Designing a minibinder against a bacterial RNA polymerase alpha subunit C-terminal domain-containing protein

A site that mixes leucines with charged side chains and exposed loop backbone poses a double problem: a binder must cover the nonpolar groups without stranding the polar ones. The target here, a bacterial RNA polymerase alpha subunit C-terminal domain-containing protein, presented such a surface. All structures and binding outcomes below were computed, and none was tested by experiment.

Target sequence: MLVRLNIDEKGIDLKMEHQGLQNSDLPAELSEPARRALLGAGYRHLGQLTKVRSAEIKRLHGVGPKTITQLRHALSQLGLSFADEAS

Starting binder: SPSYDIYILAIKKQAKKLEKLFKKNGIPYEVVDNFPKHFGSAKKSKTFRIPQKNMKKLAKLLKKEGIKYHVYAEPDPEKGGEILIVLIMPNN

Backbone model:
């Protein structure tokens, strides 16, 4: 789950009271079918994609080549990649 | 109530900046390789481990420096409890 840290006197507060914050760091430009497919398969955070192959993600209904390109781009901006592209 | 370590991942250029900031601000850290294990490539990025007690200082520092990030929690498969993963966004 993607959360914005809510820092208080205790120094740690991960409550979901984020004012309108997203529950994931998936790219905002994803189509709704692609977003639903990823979330439904349990992929809420870009870091989770680093342990799967792009072909595995592409098999999801609603995920096409454009979605894979969008995800790859977002991953690369963080220095990350799909498992099969880490060379 | 669970305790956790904080894992910060940043591309190398930002990691060098972060390391200097950690030292200047007294934030203890370790450089770790391929952790959490499920990150794809460490060649283009660096990961730091920071004890939980430094979360407030870390968050204030990142905000002060204008460093954007995303954070999420995952179960720690080795110790139980959770870890926090902080993905440092690249500067524009």
């Amino acid at each position: 789950m993607l959360v914005r840290l809510n820092i208080d006197e205790k120094g740690i507060d991960l409550k979901m009271e984020h004012q309108g914050l997203q529950n994931s760091d998936l790219p905002a430009e994803l189509s709704e079918p692609a977003r639903r497919a990823l979330l439904g398969a349990g992929y809420r955070h870009l870091g989770q994609l680093t342990k799967v192959r792009s072909a595995e993600i592409k098999r999801l209904h609603g995920v096409g080549p454009k979605t894979i390109t969008q995800l790859r781009h977002a991953l690369s901006q963080l220095g990350l990649s799909f498992a099969d592209e880490a060379s | 109530s669970p305790s956790y370590d904080i894992y910060i991942l940043a591309i190398k250029k930002q990691a060098k900046k972060l390391e200097k900031l950690f030292k200047k601000n007294g934030i203890p850290y370790e450089v770790v390789d391929n952790f959490p294990k499920h990150f794809g490539s460490a060649k283009k990025s660096k990961t730091f481990r920071i004890p939980q007690k430094n979360m407030k200082k870390l968050a204030k520092l990142l905000k002060k420096e204008g460093i954007k990030y995303h954070v999420y929690a995952e179960p720690d498969p080795e110790k139980g409890g959770e870890i926090l993963i902080v993905l440092i966004m690249p500067n524009n």

In the 92-residue starting binder, L9 lay against target L80, I11 and M89 against target L78, and P90 against target Q77. Binder H70 and Y72 met target D25 and H45 respectively, while the binder's G40 backbone hydrogen-bonded to target T50. Each round mutated the parent sequence, the best design so far. Residues belong to the binder unless marked as the target's.

Round 1. The Y4→F + S45→V variant was predicted to bind more strongly, and it became the parent sequence. On strand 2, serine had only grazed target L78 and G79, whereas valine packed against that glycine, whose lack of a side chain may favor a compact nonpolar neighbor. Loop position 4 had no steady contact either way. The binder shifted, gaining a backbone hydrogen bond from S41 to target T50 and packing from K44 to target G79 and Y72 to target G47, while L9 and M89 lost their packing. Neither mutation could be credited alone.

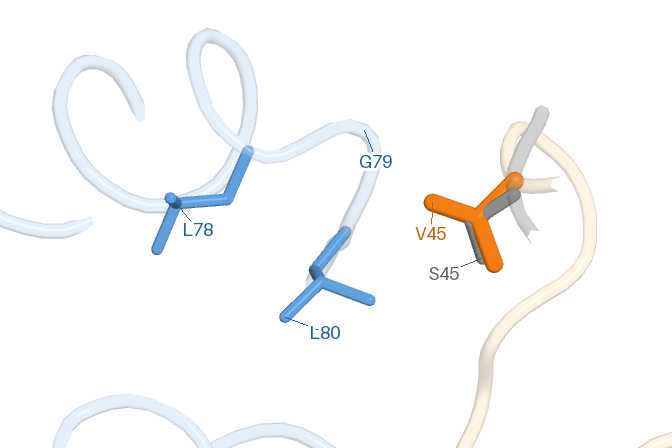
S45→V beside target L78, G79 and L80, with the old side chain gray, the new one orange and target residues blue. These views use one predicted model apiece and draw its polar contacts as dashes; only those that persist from model to model count as bonds in the text.

Round 2. With S41→L + V45→S, the modelled interaction lost much strength against the parent sequence, and no reliable pose emerged. Leucine may have disturbed the loop's backbone bond to target T50, and serine removed the valine that covered target G79.

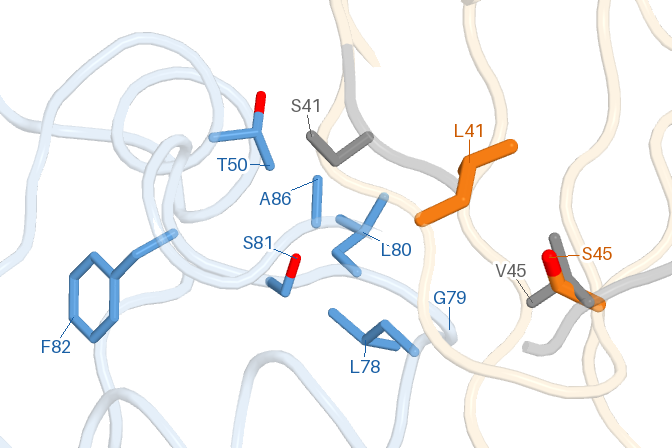
S41→L + V45→S near target T50, G79, L80 and S81.

Round 3. Y69→P was flagged in prediction as far looser than the parent sequence, with no dependable placement. Y69 had made no steady target contact, but proline lacks a backbone NH and may have distorted strand 3, which carried H70 and Y72.

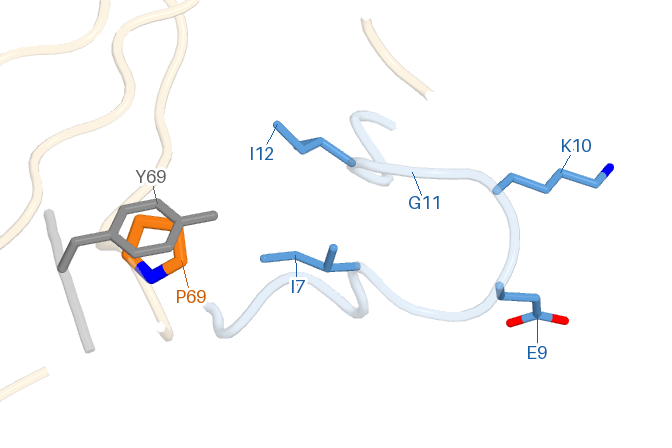
Y69→P with target I7, E9, K10, G11 and I12.

Round 4. The predicted effect of L58→F + E74→V was much weaker binding, with an uncertain pose. Valine could not replace the salt bridge from E74, on strand 3, to target K51. L58 in helix 2 had no steady target contact, though enlarging it may also have strained the fold.

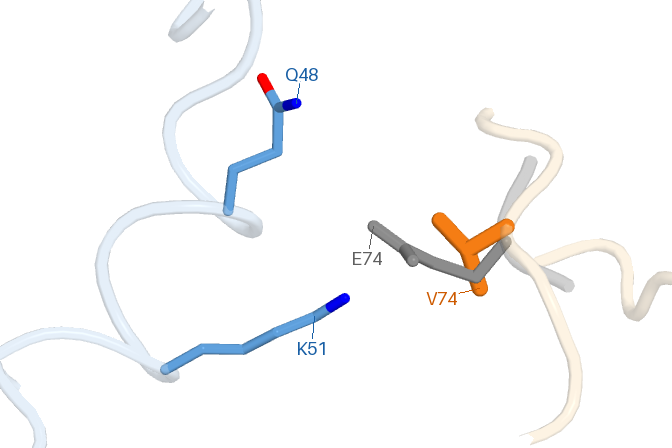
E74→V laid onto the earlier pose, beside target Q48 and K51.

Round 5. With L9→M included, the binder was expected to underperform the parent sequence. Both side chains only brushed target L80 from strand 1. The pose shifted, however, and F39 replaced Y72 against target G47, possibly a poor exchange.

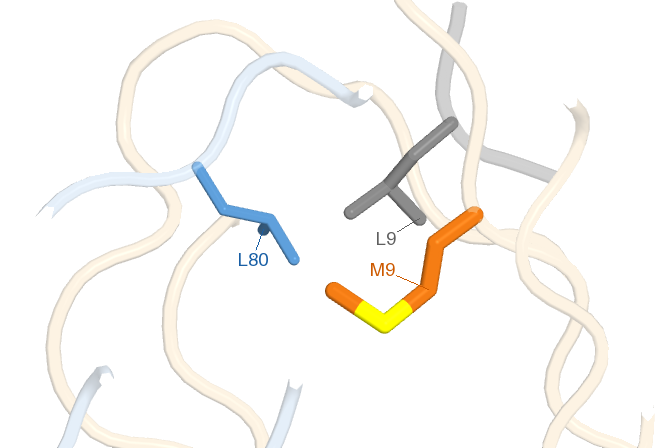
L9→M beside target L80.

Round 6. The P2→L variant was predicted to bind less strongly. Neither residue at this loop position held a target contact, and the shifted pose added packing between F4 and target L5. The contacts did not explain the loss.

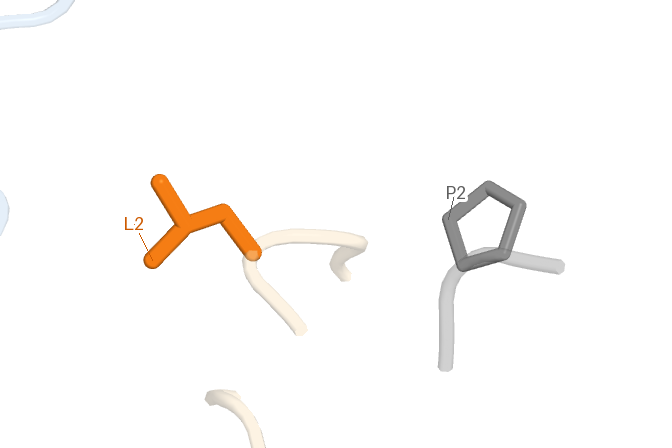
P2→L, with the old binder laid onto the new pose.

Round 7. The computed interaction of the L87→F variant lost considerable strength, and its pose could not be trusted. L87 on strand 4 had rested on target L80. Phenylalanine is also nonpolar, so its larger, flatter shape was the likely difficulty.

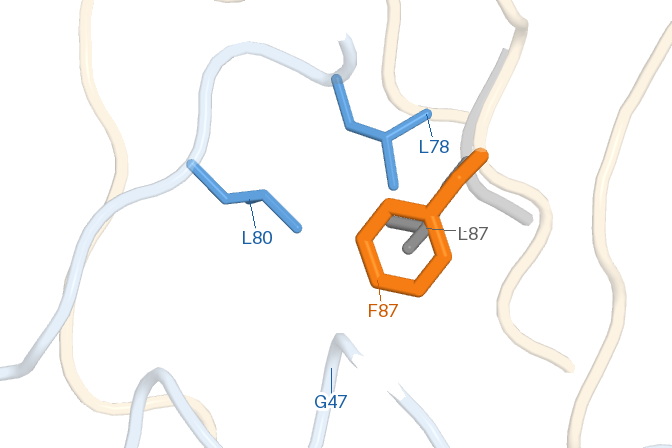
L87→F with target G47, L78 and L80.

Round 8. S41→K + V45→S was modelled as looser than the parent sequence, without a convincing pose. As in round 2, a longer side chain entered the loop bonded to target T50 while the valine on target G79 was removed, so the two effects remained entangled.

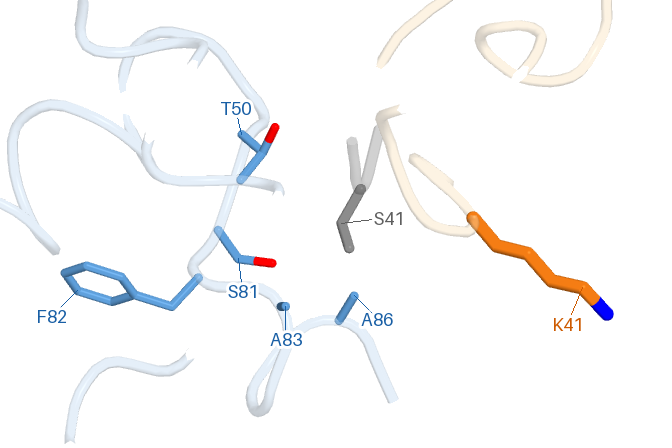
S41→K laid onto the earlier pose, near target T50, S81 and A83.

Round 9. The predicted effect of F39→P was much stronger binding, and this variant became the parent sequence. Phenylalanine had skimmed target T50 and K51, whereas proline settled on target A83. In the shifted pose, H38 packed against target K51, and G40 formed backbone-to-backbone hydrogen bonds with target T50 and S81, replacing the bond from binder S41. Proline restricts backbone rotation and plausibly held the loop in a shape suited to this pairing.

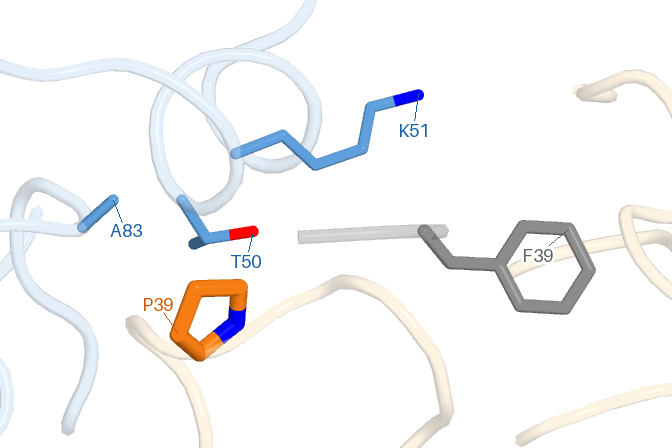
F39→P near target T50, K51 and A83, with the old binder laid onto the new pose.

Round 10. Carrying I11→T + Y29→F, the binder was expected to fall short of the parent sequence. On strand 1, isoleucine had lightly touched target Q77, L78 and G79, and threonine reached only the last two. Loop position 29 had no steady contact in either form. The binder moved, bringing M55 onto target L5 but costing H70 its packing on target S24 and its hydrogen bond to target H45.

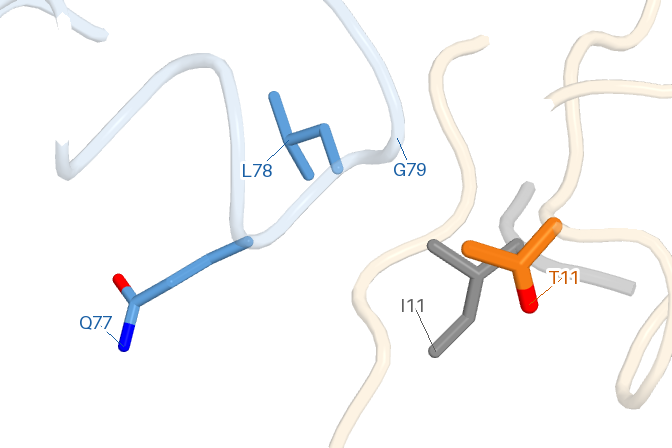
I11→T beside target Q77, L78 and G79.

Round 11. The S3→N variant was predicted to bind less strongly, although neither loop residue held the target. A shift added hydrogen bonds from H38 to target T50 and G40 to target S81, and brought H70 onto target L78. These apparently did not offset V45 leaving target L80 and H70 losing target S24 and its bond to target H45.

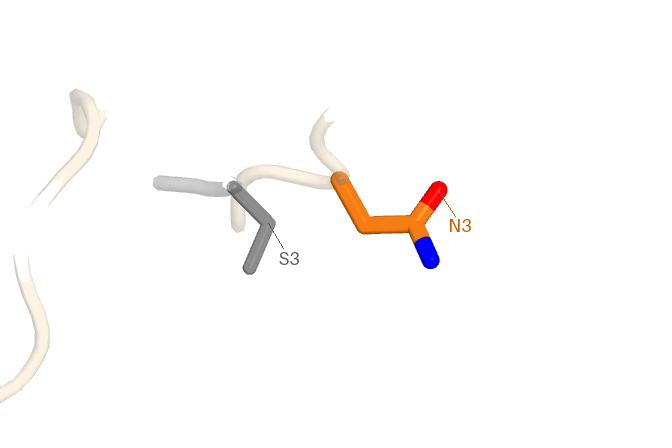
Close-up of S3→N.

Round 12. With M55→Y + L87→F, the modelled interaction weakened greatly and had no reliable geometry. M55 in helix 2 had only grazed target G11 and L14. Replacing the leucine on target L80 had been very damaging alone in round 7, so the tyrosine's effect could not be read.

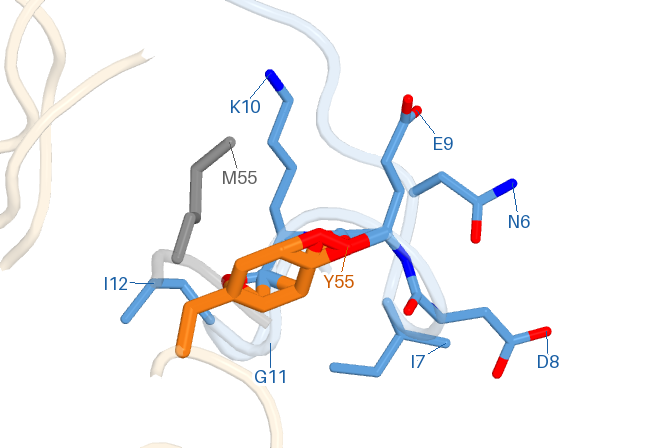
M55→Y with target residues N6 through I12.

Round 13. H38→P + H70→Y was flagged in prediction as far looser than the parent sequence. Proline kept the packing on target T50 and K51, but P39 left target A83 and G40 lost its backbone pairing, with S41 bonding to target T50 and S81 instead. On strand 3, tyrosine kept target D25 and reached target L78, but gave up target S24 and H45. Either rearrangement could have contributed.

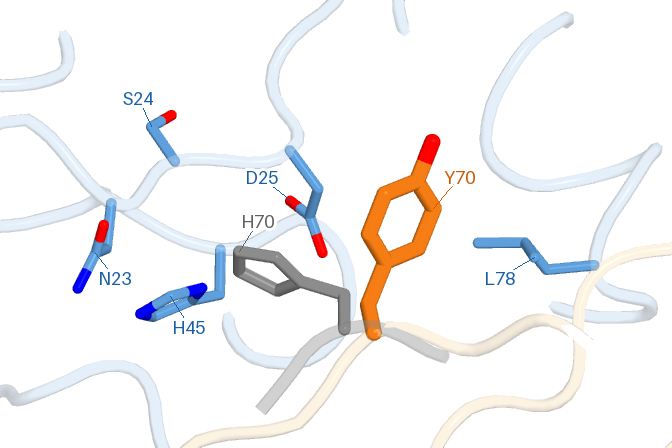
H70→Y near target S24, D25, H45 and L78.

Round 14. The computed effect of S41→T + Y72→E was much weaker binding, with no settled pose. Glutamate put a charge on strand 3 where an aromatic ring had covered target H45 and G47. S41 had only brushed target T50 and L80, but branched threonine may also have altered the loop.

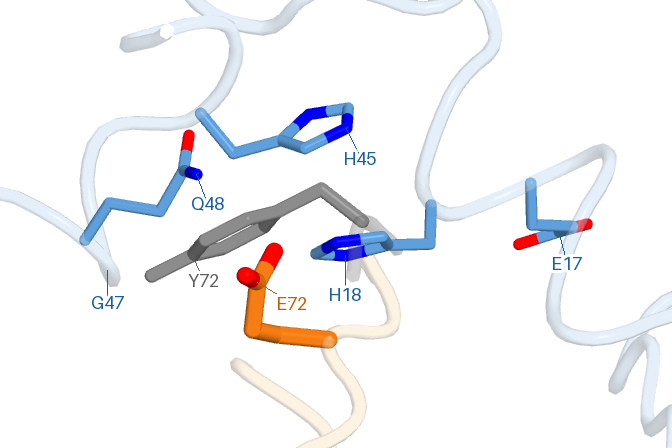
Y72→E near target H45, G47 and Q48.

Round 15. With I11→T alone, the binder was expected to underperform the parent sequence. Light contact with target Q77, L78 and G79 persisted, and G40 gained a bond to target S81. However, V45 left target L80, and H70 again lost target S24 and its bond to target H45. This smaller, more polar residue could therefore account for the loss in round 10.

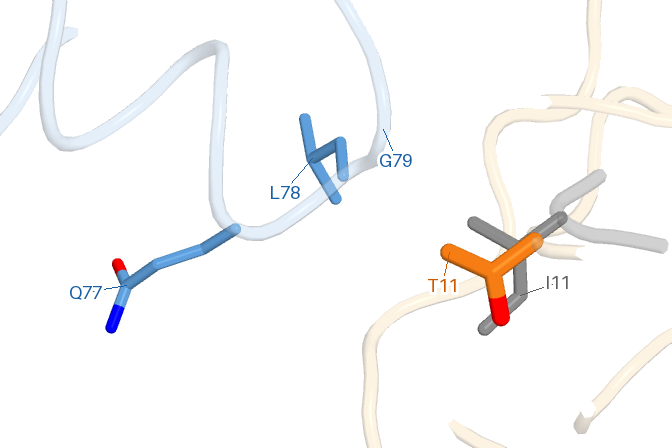
I11→T with target Q77, L78 and G79.

Round 16. The V45→F variant was predicted to bind far less strongly and could not be placed reliably. Valine had fitted against target G79 and L80, where there was probably too little room for a ring.

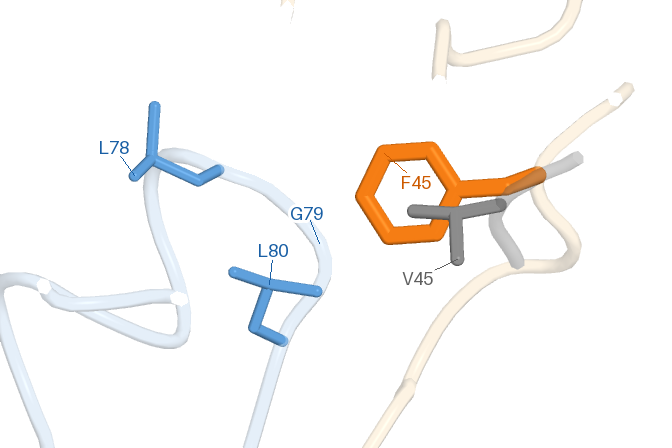
V45→F beside target L78, G79 and L80.

Round 17. The modelled interaction of the F4→T + K43→F variant lost much of the parent sequence's strength. Loop position 43 still met target S87, now without a positive charge, and position 4 still lacked a steady partner. As the binder shifted, P39 gained target K51, but H70 left target S24 and L87 left target L80. Neither mutation could be blamed separately.

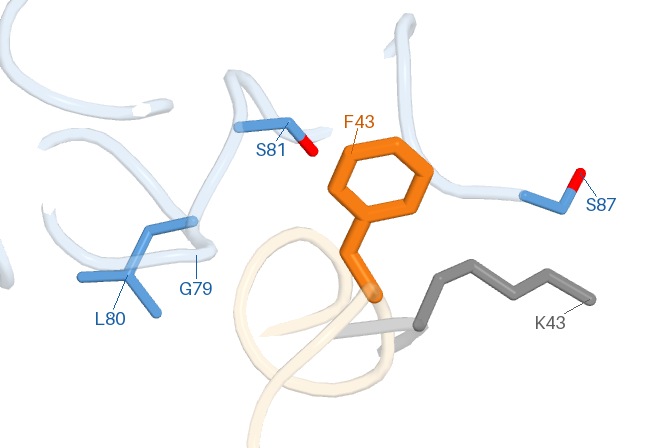
K43→F near target G79, L80, S81 and S87, with the old binder laid onto the new pose.

Round 18. H70→Y + V71→A was modelled as tighter than the parent sequence and replaced it. The pose shifted, yet tyrosine kept histidine's packing on target S24, D25 and H45 and the hydrogen bond to the last. Its larger, hydroxyl-bearing ring may suit this polar patch. Neighboring position 71 had no steady contact before or after. Since tyrosine had also appeared in round 13, any benefit seemed to depend on context, and the gain belonged to the pair.

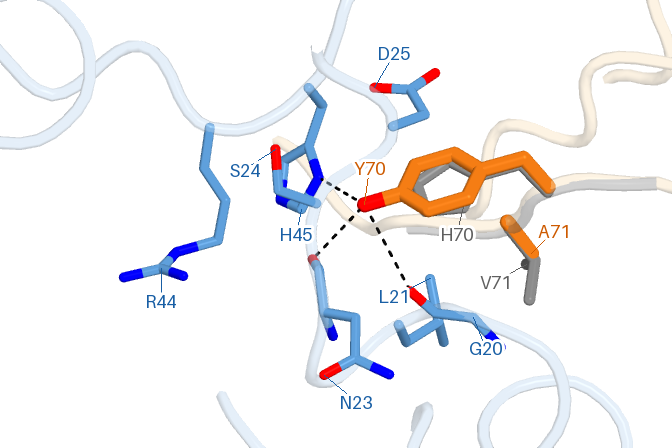
H70→Y + V71→A near target S24, D25 and H45, with the old binder laid onto the new pose.

Round 19. The predicted effect of K44→H + P90→Q was much weaker binding. K44 had lain against target G79, and P90 had skimmed target Q77 and L78. Neither new loop residue held a contact, and K43 also left target S87. Histidine may have lacked lysine's flexible reach, though it was not tested alone.

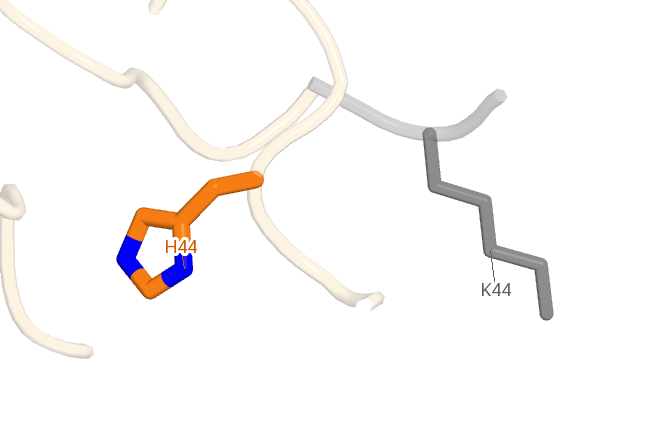
K44→H, with the old binder laid onto the new pose.

The best design came from round 18 and carried Y4→F + F39→P + S45→V + H70→Y + V71→A. It was predicted to bind far better than the start, through a confidently modelled interface.

Final binder: SPSFDIYILAIKKQAKKLEKLFKKNGIPYEVVDNFPKHPGSAKKVKTFRIPQKNMKKLAKLLKKEGIKYYAYAEPDPEKGGEILIVLIMPNN

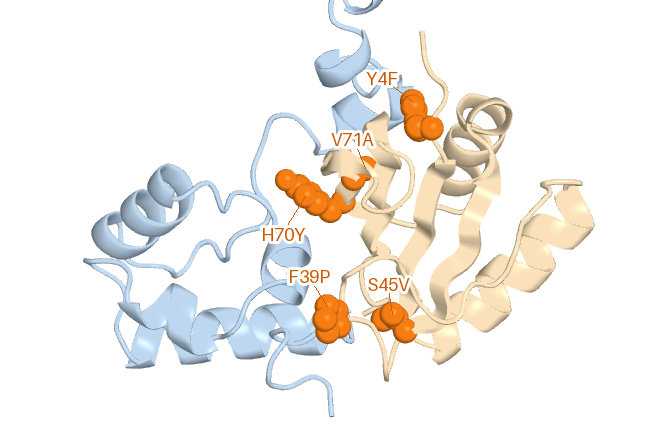
The final complex, with the target pale blue, the binder pale orange and side chains that differ from the start as orange spheres.

For this target, the predictions favored a loop with H38 on target T50 and K51, proline at 39 on target A83, and G40 paired with the backbone of target T50 and S81. They favored aliphatic side chains, V45 and L87, on target L80, with lysines at 43 and 44 reaching target A86, S87 and G79. On strand 3, the preferred design set Y70, accompanied by A71, against target S24, D25 and H45. Its Y72 covered target H45 and G47 and bonded to the backbone of target Q48, while acidic E74 paired with target K51. Nonpolar F4 and L84 met target I12.

The clearest things to avoid were phenylalanine at 45 or 87 and proline at 69, followed by methionine at 9 and threonine at 11. Even P2→L and S3→N, with no steady target contact of their own, shifted the pose and weakened predicted binding.